Student: The target is the CXXX repeat peptide modification system protein from Bacillota.

Target sequence: MDQKVVWELSEEDSNEIQDLFERKIALENLVKIVDLKDSDIYEKLLKDYGKTIREFEDWWKTKSSEYKWEGSNWWVDFTKNQVLTKV

Starting binder: SEEVEMIVEILKKALPIAKKMLKKTGNLESAKRYIRTVVDILKNLFVDDEEEEEDEEEDEELLEIFDEMEEIMLEKIEDAYEEVIEELYLEYLN

Folding the sequences together gives this model.
């Protein structure tokens, strides 16, 4: 697999995006599990999911514009705290 | 309450997903982090309702009753979390 490290994240930044990513995944699965279309819980989950997606996307936009990483379609290796892109 | 029972049921439905994650990765801590994330999301659902009573007359006794009910509800959710984590740990050992 052809990939390239474009940035070394601080532990703080890496943890922040990891939390957002894991939260995004959890909310995606919860929306599929909850079978209460009219329930207040389902509506609150959708609201939280939308907010989480926005925060996730904003993190990437902020970091990529601030540090001007080359390439596109970036991801994070949470073990090494590295931002990677496909070459 | 009915709301707590629904949340506990949702949490128990998340357990198979966590077991699948554990089987794929072999990483117990990642599966536990997933369950904790689910619990935190579900607990947050009760906090969103704190703003609805700002226009009412101050009734400190009613507000205290709400606070006590919330504490009981959150405690039941944490109990369910502990049951799910124990079951996940037993799956890891087997």
């Amino acid at each position: 697999m052809d990939q390239k490290v474009v940035w070394e994240l601080s532990e703080e930044d890496s943890n922040e995006i990891q939390d957002l990513f894991e939260r995004k995944i959890a909310l995606e699965n919860l929306v599929k599990i909850v079978d209460l279309k009219d329930s207040d819980i389902y509506e609150k989950l959708l609201k939280d999911y939308g907010k989480t997606i926005r925060e996730f996307e904003d993190w990437w936009k902020t970091k990529s514009s601030e540090y001007k990483w080359e390439g596109s379609n970036w991801w994070v290796d949470f073990t090494k705290n590295q931002v990677l892109t496909k070459v | 309450s009915e709301e707590v029972e629904m949340i506990v049921e949702i949490l128990k439905k998340a357990l198979p997903i966590a077991k699948k994650m554990l089987k794929k990765t072999g990483n117990l801590e990642s599966a536990k982090r997933y369950i904790r994330t689910v619990v935190d999301i579900l607990k947050n659902l009760f906090v969103d309702d704190e703003e609805e009573e700002e226009d009412e007359e101050e009734d400190e006794e009613l507000l205290e009753i709400f606070d006590e009910m919330e504490e009981i509800m959150l405690e039941k959710i944490e109990d369910a979390y502990e049951e799910v984590i124990e079951e996940l740990y037993l799956e890891y050992l087997n």

All structures and effects on binding here are a model's predictions, not measurements.

The first variant changes binder Arg33 to His and Ile41 to Leu. Arg33 forms salt bridges with target Asp19 and Glu22, while Ile41 rests against target Arg23, Leu27 and Leu30. Would you expect this to destabilise the complex?

Tutor: Yes, the complex is predicted to be severely destabilised, so the starting design remains the current lead. No reliable binding pose emerges, and neither mutation can be blamed separately.

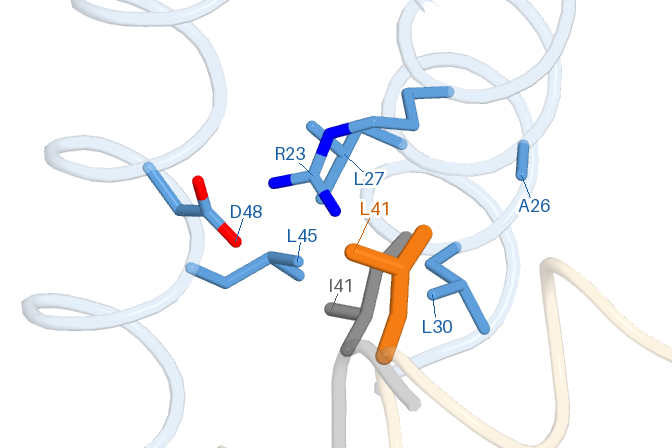
Binder Ile41 to Leu, old side chain gray and new orange, with target Arg23, Leu27 and Leu30 in blue. Only one of the repeated predictions is pictured each time, with dashes for its possible hydrogen bonds; a bond that most other predictions lack is treated as absent in the text.

Student: Binder Glu86, in helix 3, has no lasting target contact. Which direction does binding move with Glu86 to Asp?

Tutor: Upward, in the prediction, making this the current lead. Asp86 has no lasting contact either. Binder Phe46 replaces Met6 against target Ile41, but the contacts don't clearly explain the gain.

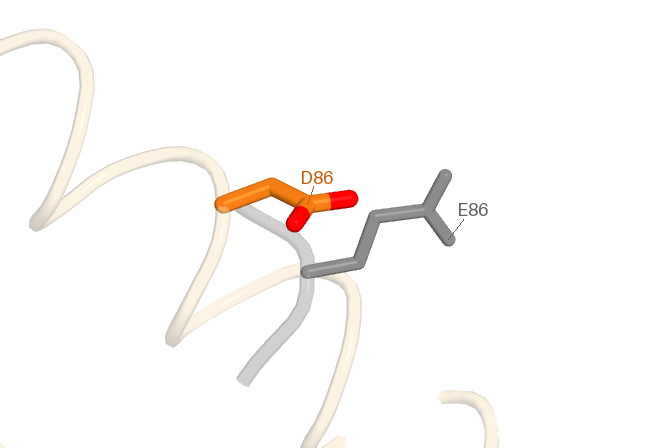
Binder Glu86 to Asp, with no target residue close enough to draw.

Student: Binder Ile10 touches target Val34, and binder Leu45 touches target Lys44 and Leu45. What do Ile10 to Met and Leu45 to Lys do to binding?

Tutor: They greatly weaken predicted binding and are dropped. Met10 still meets target Val34. Lys45 gains a salt bridge to target Asp48 but leaves target Leu45, suggesting that a charge pair may not repay lost hydrophobic packing.

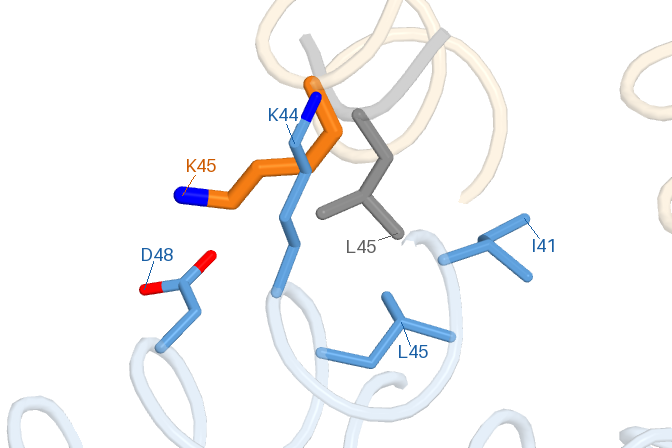
Binder Leu45 to Lys, beside target Lys44, Leu45 and Asp48.

Student: Binder loop residue Asp49 pairs with target Lys44. Is the Asp49 to Glu variant expected to bind less well than the current lead?

Tutor: No, comparable binding is expected, and Asp49 stays. Glu49 loses the salt bridge, so that pairing probably contributes little.

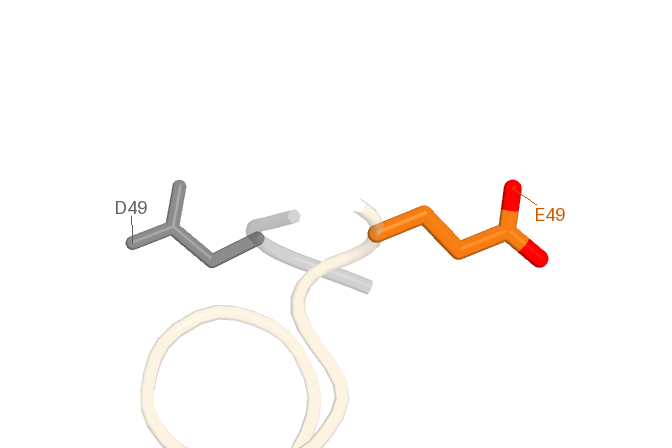
Binder Asp49 to Glu, the old binder overlaid on the new pose, with no target residue close enough to draw.

Student: Binder Met6, Ile10 and Phe46 touch target Leu36, Val34 and Ile41 respectively, and binder Ile41 meets target Arg23, Leu27 and Leu30. Would Met6 to Arg, Ile10 to Met, Ile41 to His and Phe46 to Tyr destabilise the complex?

Tutor: Yes, by a lot in the prediction, so none is kept. The binder cannot be placed with confidence. Polar histidine may suit the target's leucines poorly, though its effect isn't isolated.

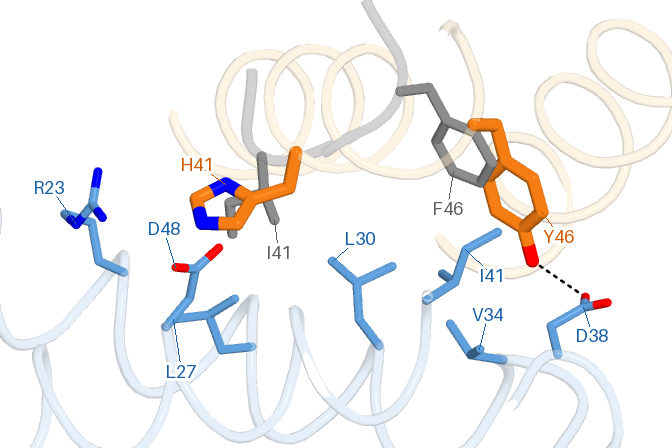
Binder Ile41 to His and Phe46 to Tyr, with target Leu27, Leu30 and Ile41.

Student: Binder Ala14 grazes target Ile33, and binder Thr37 lies against target Arg23 and Ala26. Which way does binding move with Ala14 to Ser and Thr37 to His?

Tutor: Predicted binding moves upward, and both enter the current lead. Ser14 brushes target Leu30 and Ile33, while His37 lies against target Glu22 and Arg23. The ring may suit that polar patch, but either mutation could be responsible.

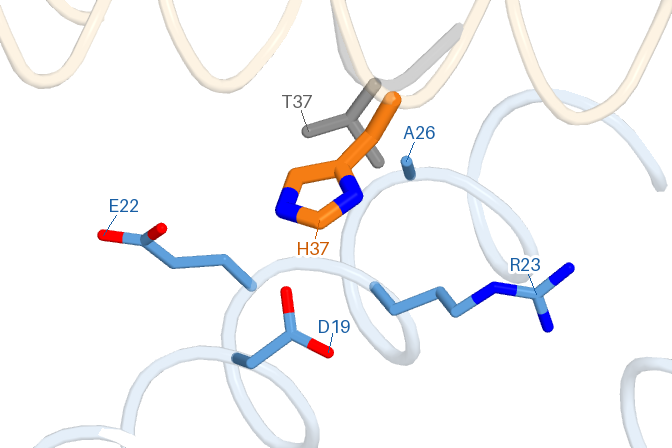
Binder Thr37 to His, near target Glu22, Arg23 and Ala26.

Student: Binder Ile17, in helix 1, contacts target Asn29 and Ile33. What does Ile17 to Gln do?

Tutor: Nothing notable; modelled binding holds steady, and Ile17 stays. Gln17 keeps target Asn29 but loses Ile33, so that hydrophobic contact seems dispensable.

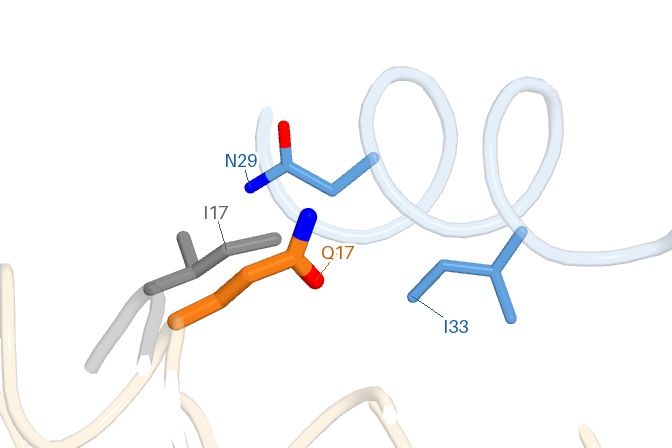
Binder Ile17 to Gln, beside target Asn29 and Ile33.

Student: Binder Lys13 touches target Ile33, and binder His37 touches target Glu22 and Arg23. Is weaker binding predicted for Lys13 to Gln with His37 to Glu?

Tutor: No, similar binding is predicted, and the current lead stands. Gln13 still touches target Ile33. Glu37 bridges to target Arg23 but approaches the negative Asp19, while binder Arg33 loses its bridge to target Glu22. These effects may cancel.

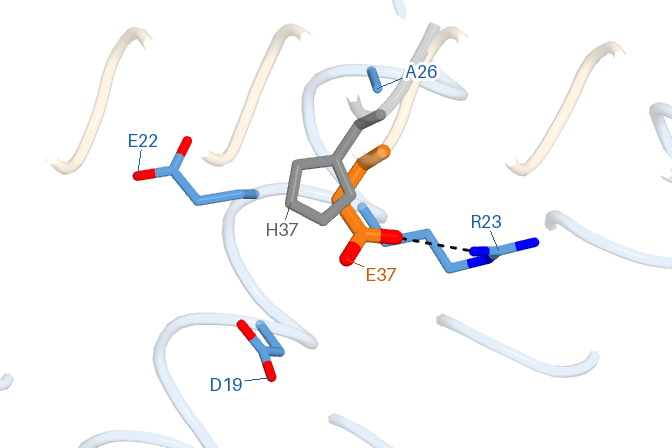
Binder His37 to Glu, near target Asp19, Glu22 and Arg23.

Student: Binder Lys13 and, lightly, Ser14 touch target Ile33; binder Arg33 and Asp49 pair with target Glu22 and Lys44 respectively. Would you expect Lys13 to Val, Ser14 to Ile, Arg33 to Asp and Asp49 to Gln to destabilise the complex?

Tutor: Yes, a large loss of stability is expected, and all are discarded. Val13 and Ile14 contact target Ile33, Gln49 loses the bridge, and Asp33 puts negative charge beside target Glu22. That repulsion plausibly contributes.

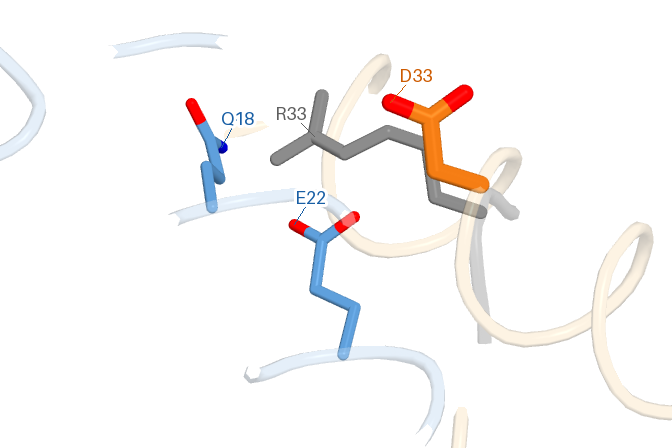
Binder Arg33 to Asp, with target Gln18 and Glu22.

Student: Binder Met6 and Glu50 now lack stable contacts, His37 meets target Glu22 and Arg23, and binder Phe46 meets target Ile41. Where does binding go with Met6 to Lys, His37 to Asn, Phe46 to Tyr and Glu50 to Met?

Tutor: Upward, as computed, and all join the current lead. Lys6 forms a salt bridge with Asp38 in a target loop, Tyr46 keeps target Ile41, Asn37 only skims the target, and Met50 makes no lasting contact. Binder Ile10, Ile41 and Leu42 gain hydrophobic contacts. The bridge and added packing may help, but no single mutation can take credit.

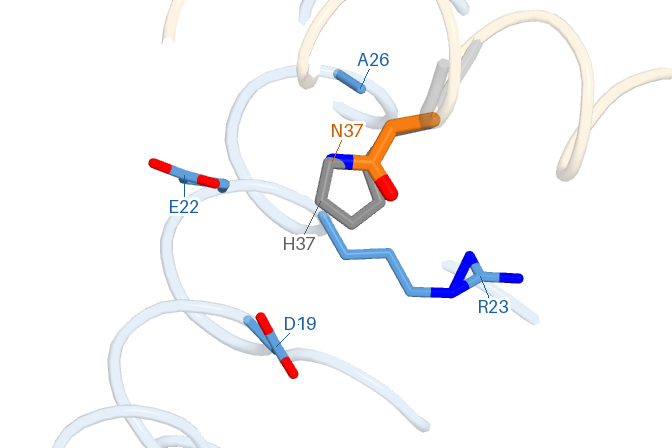
Binder His37 to Asn, near target Glu22, Arg23 and Ala26.

Student: Binder Lys6 has that bridge, and binder Ile41 sits against target Arg23, Ala26, Leu27 and Leu30. What do Lys6 to Met and Ile41 to Arg do?

Tutor: They weaken predicted binding, so neither stays. Met6 trades target Asp38 for Leu36. Arg41 pairs with target Asp48, but sits near the positive Arg23 and leaves Ala26 and Leu30. Repulsion, lost packing or the missing Lys6 bridge could each matter.

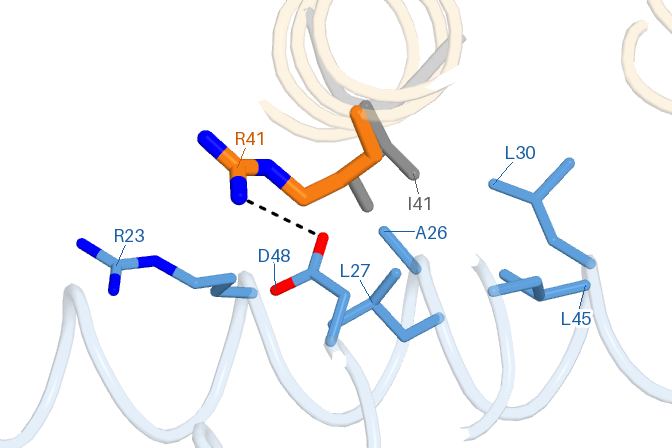
Binder Ile41 to Arg, with target Arg23, Leu27, Leu30 and Asp48.

Student: Binder Arg33 pairs with target Glu22. Is poorer binding expected from Arg33 to Tyr alone?

Tutor: Yes, weaker binding is predicted, and Arg33 stays. Tyr33 touches target Glu22 and hydrogen-bonds to target Asp19, but forms no salt bridge. This suggests that positive charge matters beside these acidic residues.

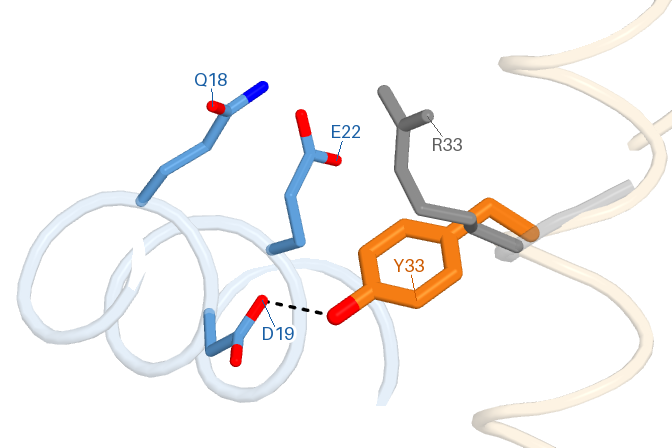
Binder Arg33 to Tyr, beside target Gln18, Asp19 and Glu22.

Student: Binder Asn37 skims target Glu22, Arg23 and Ala26. Would Asn37 to Tyr destabilise the complex?

Tutor: No, predicted stability stays about the same, and Asn37 is retained. Tyr37 lies against target Asp19, Glu22 and Arg23 and hydrogen-bonds to Asp19. Binder Arg33 loses its packing against Glu22, perhaps offsetting this.

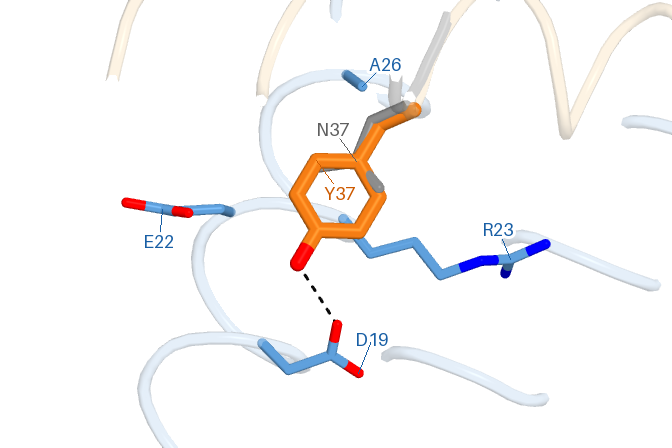
Binder Asn37 to Tyr, near target Asp19, Glu22 and Arg23.

Student: Binder Ile10 contacts target Ile33 and Val34, and binder Arg33 pairs with target Glu22. Which direction does binding move with Ile10 to Gln and Arg33 to Gly?

Tutor: Downward, in the model, so both are dropped. Gln10 keeps the same hydrophobic neighbours despite being polar. Gly33 forfeits the salt bridge and may loosen helix 2. Either change could hurt.

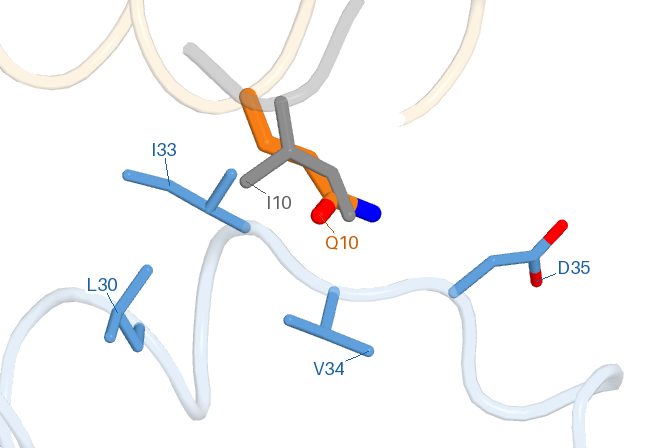
Binder Ile10 to Gln, beside target Ile33 and Val34.

Student: Binder Lys6 and Arg33 pair with target Asp38 and Glu22. Binder Leu45 and Tyr46 touch target Ile41, the former also reaching target Lys44 and Leu45. What do Lys6 to Arg, Arg33 to His, Leu45 to Val and Tyr46 to Ile do?

Tutor: They sharply weaken predicted binding, and the current lead stands. Arg6 and Ile46 touch target Ile41, and His33 hydrogen-bonds to target Glu22. Both salt bridges vanish, and the shorter Val45 misses target Leu45; these losses probably add up.

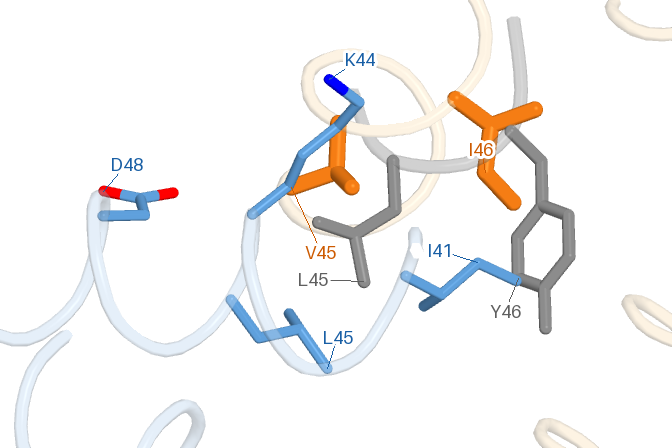
Binder Leu45 to Val and Tyr46 to Ile, with target Ile41, Lys44 and Leu45.

Student: Binder Val38 and, lightly, Ser14 touch target Leu30, while binder Arg33 and Tyr46 meet target Glu22 and Ile41. Is weaker binding expected from Ser14 to Tyr, Arg33 to His, Val38 to Tyr and Tyr46 to Ile?

Tutor: Yes, much weaker binding is predicted, and none is kept. The new tyrosines might crowd target Leu30, but there is no dependable pose to show it.

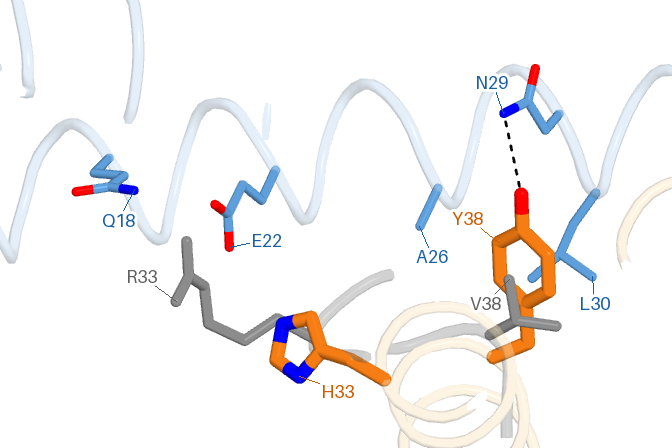
Binder Val38 to Tyr and Arg33 to His, with target Glu22, Ala26 and Leu30.

Student: Which design is best overall?

Tutor: The one carrying Met6 to Lys, Ala14 to Ser, Thr37 to Asn, Phe46 to Tyr, Glu50 to Met and Glu86 to Asp. It is predicted to bind far better than the start, with a confidently modelled interface.

Final binder: SEEVEKIVEILKKSLPIAKKMLKKTGNLESAKRYIRNVVDILKNLYVDDMEEEEDEEEDEELLEIFDEMEEIMLEKIEDAYEEVIDELYLEYLN

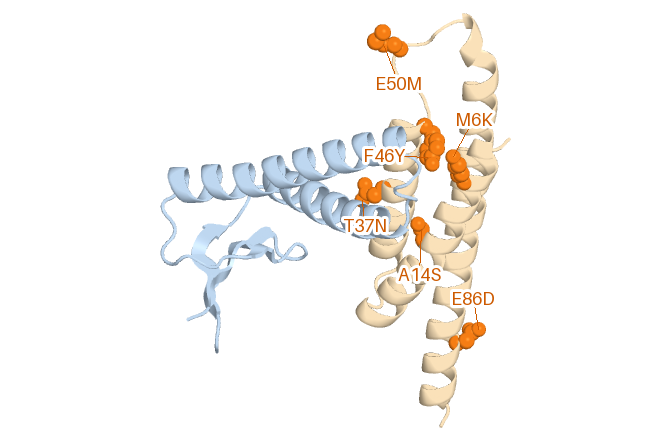
The final complex, target pale blue and binder pale orange, with side chains that differ from the start as orange spheres.

Student: What does this target want from a binder?

Tutor: The predictions favor a hydrophobic centre flanked by complementary charges. On binder helix 2, aliphatic Val38, Ile41 and Leu42 cover target Leu30, Leu45 reaches the target's own Leu45, and an aromatic residue at 46 meets target Ile41. On helix 1, Ile10 covers target Ile33 and Val34.

Around these, binder Arg33 pairs with target Glu22, the best-supported charge preference. Binder Lys6 and Asp40 pair with target Asp38 and Arg23, and binder Tyr34 hydrogen-bonds to target Asn29. Binder positions 17, 37 and 49 tolerate some change.

The predictions favor keeping binder Arg33 and, judging only from combined mutations, avoiding polar residues at 10, 41 and 45, a shorter side chain at 45, and bulk at 14 and 38.